# Side-chain substitutions in a minibinder against Pal

A binder for this site on the bacterial peptidoglycan-associated lipoprotein Pal had to cover a nonpolar stretch of helix while accommodating the charged side chains and loop backbone around it. Burying hydrocarbon is generally favorable, but removing water from polar groups is costly unless they find new partners.

Target sequence: MLDTVYFDFDQSYIREDQTAALERNLAWMRQNPNAPIRIEGHCDERGTEEYNLALGDRRADAVRSWMIDHGVDASRMQSVSKGEVEPADPGHDESAWAKNRRAEFLVLE

Starting binder sequence: RSNMSYDELRELLRELARKGMDAGLDGEVLYSMMYKVSGREAKPEDVEEAISEVENSDLPEDKKEELVEILERVLEWVEENGF

Predicted complex (target, then binder):
């Protein structure tokens, strides 16, 4: 099970309180060395689609770079942005938006 | 002449946003700029305004040139395909 990493509005830097999730994911990936991973960057709905595609790129890249810095082979990971179009919560308030500002780890088969 | 499809324009706009973020363009400026130059209602004067904003910014000249080059390609598309 791979944990989701969350971001503040309009930010792509990894918050200190999210490093525990990244460390758990790192441990999982070390225990599963043959599992290829996709890291998906996501945004809440505010901003243009193209802006949010770019922000999602930065979120996914930040997470991927963190993993590379901690010893994960770059070839195991692809990063992709979904922008705002796949919300975890489709609501229109901060409760929903906080859930949408995220990077997800998906195991590829 | 630009032969870009709309999908290619959208990728160019994504690149504009990414490079603006990487260059450190002020977040409110970039956010507002993207609203002005994106979408079917964008007009040449909106894109020209965005070019001026980049040129008048505090960014290094090489970063300004990079962003202006992208915006000039957007402008060509808007001039050829806009309303």

All structures and binding effects here were computed rather than measured, and they may be mistaken. Each mutant was compared with the template, the best design up to that point, and all substitutions were in the binder.

1. M21W replaced a helix 1 methionine that lay against Pal's Tyr51, Ala54, Leu55 and Arg58. Computed binding went down sharply. Trp21 touched the same residues, but binder Arg18 lost its contact with Pal's Arg58 and its salt bridge to Asp61. The bulky indole may have disturbed the neighboring fit.

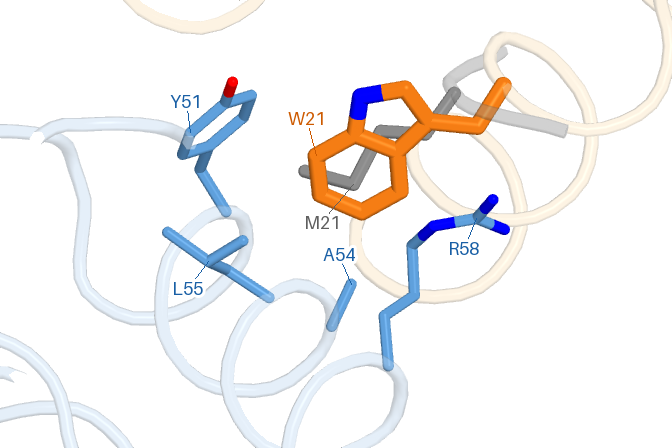
M21W beside Pal's Tyr51, Ala54, Leu55 and Arg58, with the old side chain gray, the new one orange and target residues blue. Only one of the repeated predictions is pictured each time, with dashes for its possible hydrogen bonds; the discussion ignores those that don't recur across predictions.

2. R18E/M34A changed Arg18, which paired with Pal's Asp61 beside the like-charged Arg58, and helix 2 Met34, which touched Pal's Glu50 and Tyr51. The pair was predicted to be very harmful. No reliable complex emerged, and either repulsion from Asp61 or lost methionine packing could have been responsible.

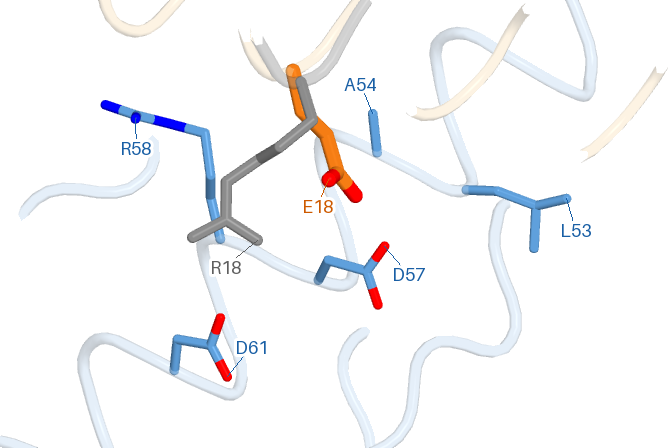
R18E overlaid on the template pose near Pal's Asp57, Arg58 and Asp61.

3. L30Y enlarged a helix 2 leucine that rested on Pal's Tyr51. It was predicted to impair binding severely. The binder could not be placed with confidence, perhaps because this space could not hold another ring.

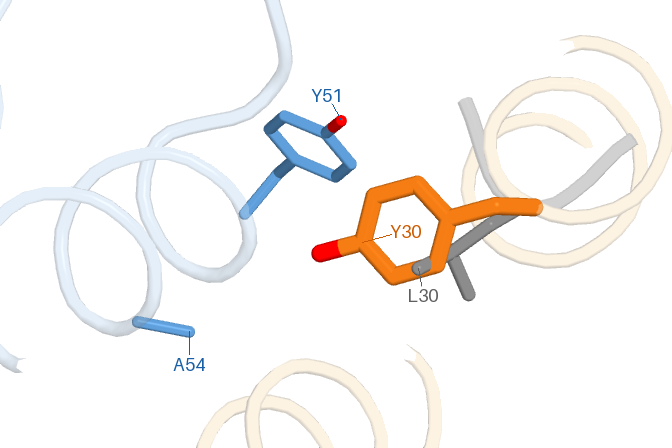
L30Y overlaid on the template pose beside Pal's Tyr51 and Ala54.

4. M21F put phenylalanine where methionine met Pal's Tyr51, Ala54, Leu55 and Arg58. Computed binding went down, though less than with tryptophan. Phe21 kept those partners, but binder Ala17 lost contact with Tyr51, and binder Arg18 with Arg58. In this setting, the rigid ring may have fitted less easily than flexible methionine.

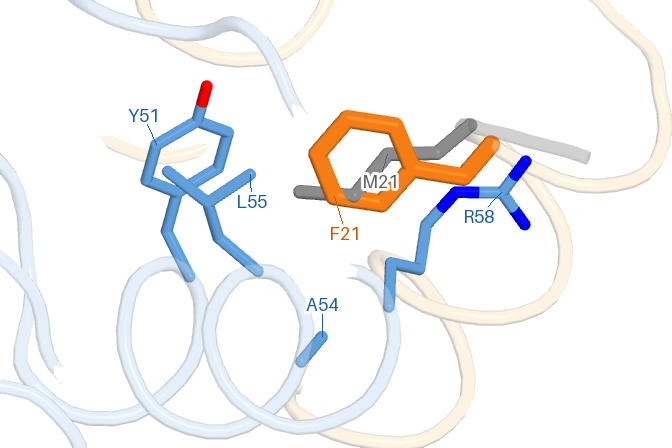
M21F among Pal's Tyr51, Ala54, Leu55 and Arg58.

5. R10I/L13M/R14M/Y35E altered both contacting helices. Arg10 had formed salt bridges with Pal's Glu49 and Glu50, and Leu13 had touched Glu50. Arg14 had lain across Pal's Leu53 and Ala54 and paired with Asp57, while Tyr35 had touched Pal's Thr48 and hydrogen-bonded to the Gly47 backbone. The combination was predicted to be very harmful. It gave no dependable pose, possibly because it made the binder more negative opposite an acidic surface.

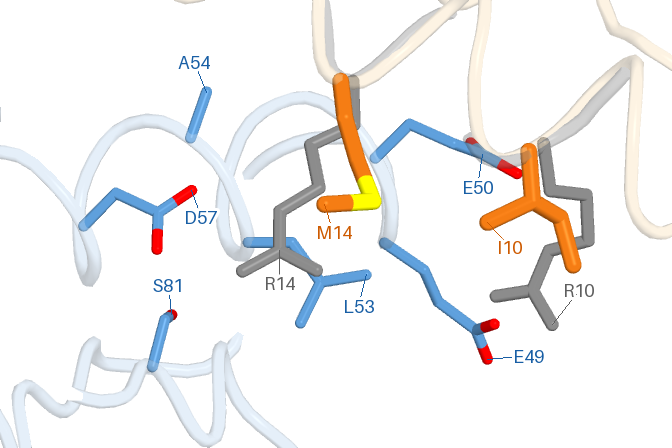
R14M and R10I overlaid on the template pose near Pal's Glu49, Glu50, Leu53 and Asp57.

6. L13Y/R14E replaced the leucine against Pal's Glu50 and the arginine paired with Pal's Asp57. Computed binding went down steeply, and the binder's position became uncertain. A carboxylate facing Asp57 and crowding by the tyrosine were both plausible causes.

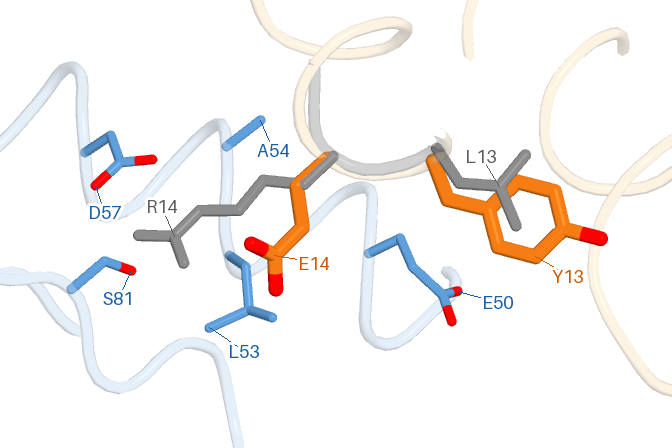
R14E and L13Y overlaid on the template pose near Pal's Glu50, Leu53 and Asp57.

7. D7E/R14L/M21F/G27H changed Arg14, the partner of Pal's Asp57, and Met21, on the patch around Pal's Leu55. Neither Asp7 in helix 1 nor Gly27 in helix 2 had made a persistent contact. The set was predicted to improve binding and became the template. Leu14 lay against Pal's Glu50 and Leu53, Phe21 kept methionine's partners, and Glu7 stayed unengaged. His27 hydrogen-bonded to the backbone of Pal's Asp10 and, through its own backbone, to Tyr51. Binder Arg18 left Pal's Arg58 and gained a salt bridge to Asp57, while binder Ala17 eased away from Tyr51. Since M21F alone had been unfavorable, its companions probably offset or accommodated it, though none was isolated.

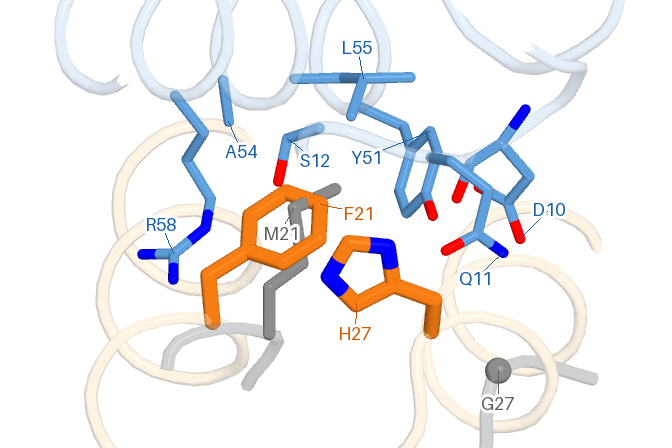
M21F and G27H with Pal's Asp10, Tyr51, Leu55 and Arg58.

8. R10E/A17L/D22I/M34D replaced Arg10, paired with Pal's Glu49 and Glu50, and Asp22, paired with Pal's Arg58. Ala17 had only grazed the target helix, and Met34 had rested on its Tyr51. Together the substitutions were predicted to impair binding greatly. No trustworthy pose remained, and broken salt bridges or new acids near the target's glutamates may explain why.

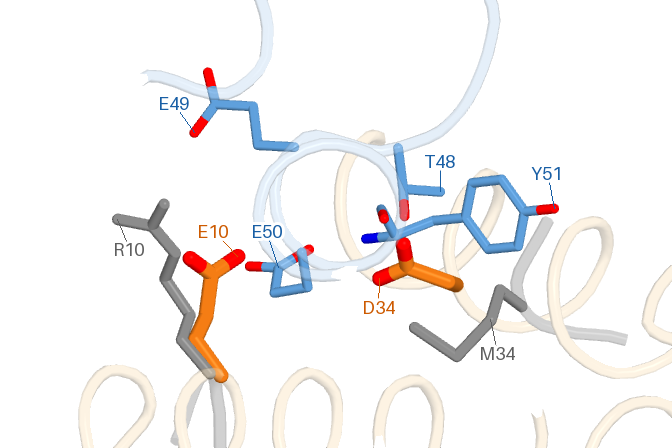
R10E and M34D overlaid on the template pose near Pal's Glu49, Glu50 and Tyr51.

9. M4L/F21Y changed a loop methionine with no lasting target contact and the phenylalanine on Pal's Tyr51, Ala54, Leu55 and Arg58. Computed binding went far down, leaving no reliable arrangement. Tyr21 was the likelier cause, since its hydroxyl might have been buried without a partner.

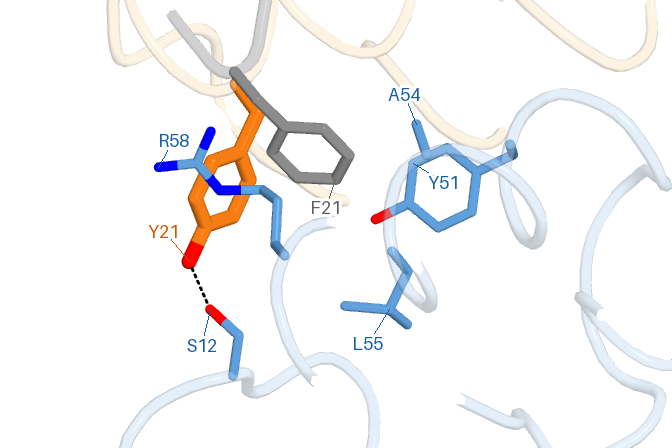
F21Y near Pal's Ser12, Tyr51, Leu55 and Arg58.

10. R10D/L14Y/E28D/Y31F replaced Arg10 at Pal's glutamate pair, Leu14 on Pal's Glu50 and Leu53, and Glu28, which brushed Pal's Asp10. Tyr31, in helix 2, had nestled among Pal's Phe9, Arg46, Gly47 and Tyr51, hydrogen-bonding to the Gly47 backbone. The changes were predicted to be highly harmful. Without a credible pose the cause stayed open, but charge reversal at position 10 and loss of the Tyr31 hydroxyl were reasonable suspects.

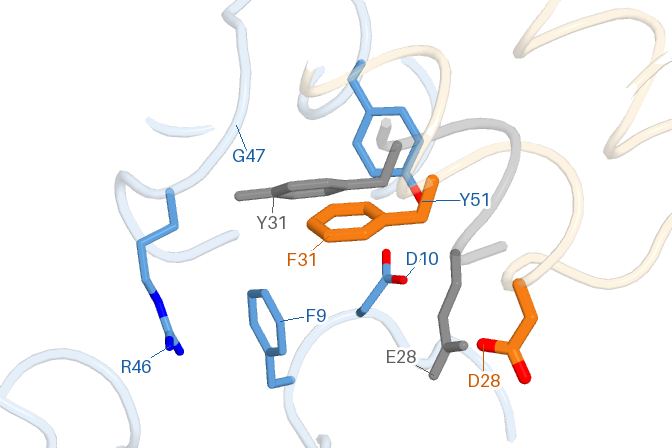
Y31F and E28D near Pal's Phe9, Asp10, Gly47 and Tyr51.

11. Y35T shortened a helix 2 tyrosine that, in this template, only skimmed Pal's Thr48. The substitution was predicted to be helpful and was carried forward. Thr35 touched Thr48 just as lightly, so the contacts did not explain the gain.

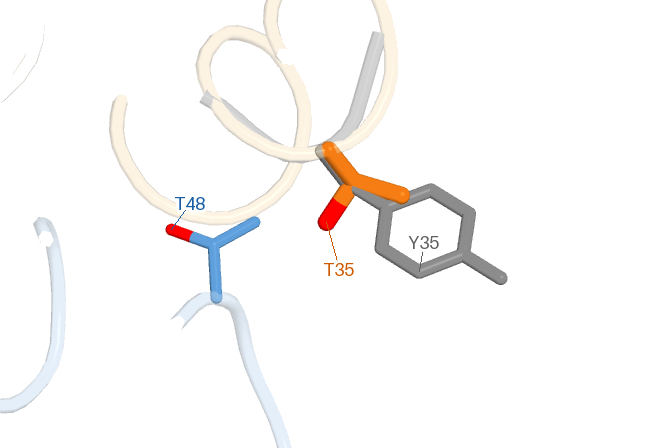
Y35T beside Pal's Thr48.

12. S38L replaced a loop serine in faint contact with Pal's Thr48. Computed binding went down markedly. The binder took a different pose, in which Leu38 had no stable partner. The original arrangement may have lacked room for leucine.

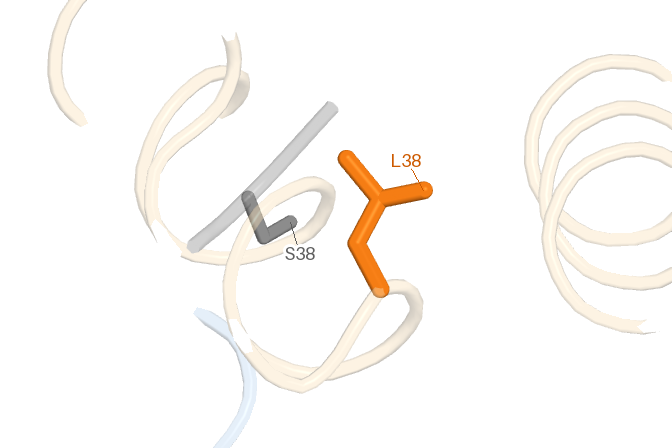
S38L, with the template overlaid on the mutant's pose and no Pal residue drawn.

13. F21L removed the ring that covered Pal's Tyr51, Ala54, Leu55 and Arg58. It was predicted to impair binding strongly. Leu21 no longer reached Leu55, although binder Ala17 regained contact with Tyr51. Leucine was probably too short to span the patch.

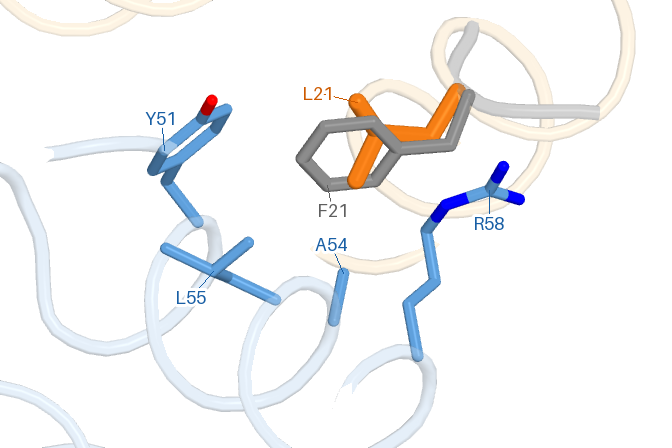
F21L with Pal's Tyr51, Ala54, Leu55 and Arg58.

14. L13N/F21Q/D22Q/Y31N put amides in place of residues touching, respectively, Pal's Glu50, the Leu55 patch, Arg58 and the Gly47 loop. This was predicted to be very harmful, and no well-defined complex resulted. The polar amides presumably substituted poorly for nonpolar packing and a salt bridge.

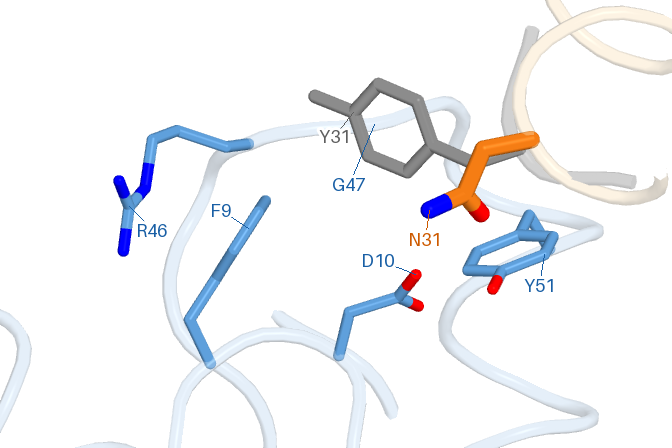
Y31N overlaid on the template pose near Pal's Phe9, Arg46, Gly47 and Tyr51.

15. L14Y/E28S changed Leu14, then lying on Pal's Glu50, Leu53 and Ala54, and helix 2 Glu28, at the fringe of Pal's Asp10. Computed binding went up, and the mutant became the template. Tyr14 covered Leu53 and Ala54 and hydrogen-bonded to Pal's Asp57, which lost its salt bridge to binder Arg18. Ser28 still only brushed Asp10. Tyrosine's blend of packing and polarity may have helped, as may removing an acid near Asp10. The result suggested that L14Y alone had not caused the loss in mutant 10.

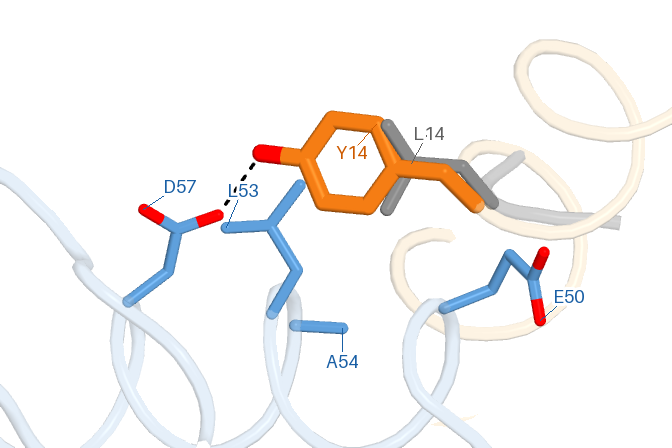
L14Y beside Pal's Glu50, Leu53, Ala54 and Asp57.

16. R10N/F21Y/L30M/Y31S replaced the arginine at Pal's Glu49 and Glu50, along with Phe21, Leu30 and Tyr31, all of which bordered Pal's Tyr51. The set was predicted to impair binding severely. The binder had no convincing placement, perhaps because both charge pairing and the enclosure of Tyr51 suffered.

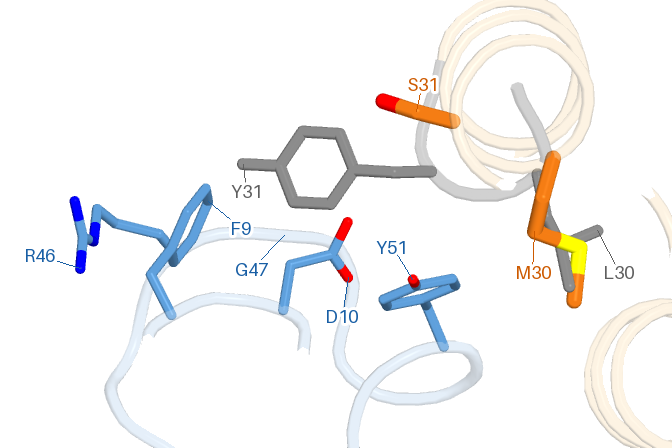
Y31S and L30M overlaid on the template pose near Pal's Phe9, Gly47 and Tyr51.

The best design was mutant 15, which carried D7E/R14Y/M21F/G27H/E28S/Y35T relative to the start. Its predicted binding was far better than the starting binder's, and its interface was modelled with confidence.

Final binder sequence: RSNMSYEELRELLYELARKGFDAGLDHSVLYSMMTKVSGREAKPEDVEEAISEVENSDLPEDKKEELVEILERVLEWVEENGF

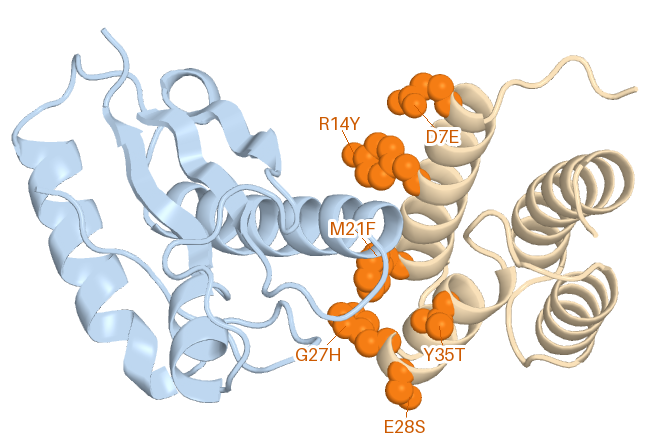
The final complex, with Pal pale blue, the binder pale orange and side chains that differ from the start as orange spheres.

The predictions favored a binder that surrounded Pal's Tyr51 with Phe21, Leu30, Tyr31 and Met34. Position 21 appeared to need a nonpolar side chain that reached Pal's Leu55 without tryptophan's bulk, and phenylalanine was retained only alongside other substitutions. Around this core, the favored design matched Pal's charges, with binder Arg10 at Glu49 and Glu50, binder Asp22 at Arg58, and binder Tyr14 at Asp57. The binder's His27 and Tyr31 supplied hydrogen bonds to Pal's loop backbone. Evidence for these polar roles came from combined substitutions and was less direct.

The predictions disfavored tyrosine at position 30, leucine at 38, and tryptophan or leucine at 21. They also went against every combination that removed Arg10, replaced Tyr31 or Met34, or made position 21 more polar.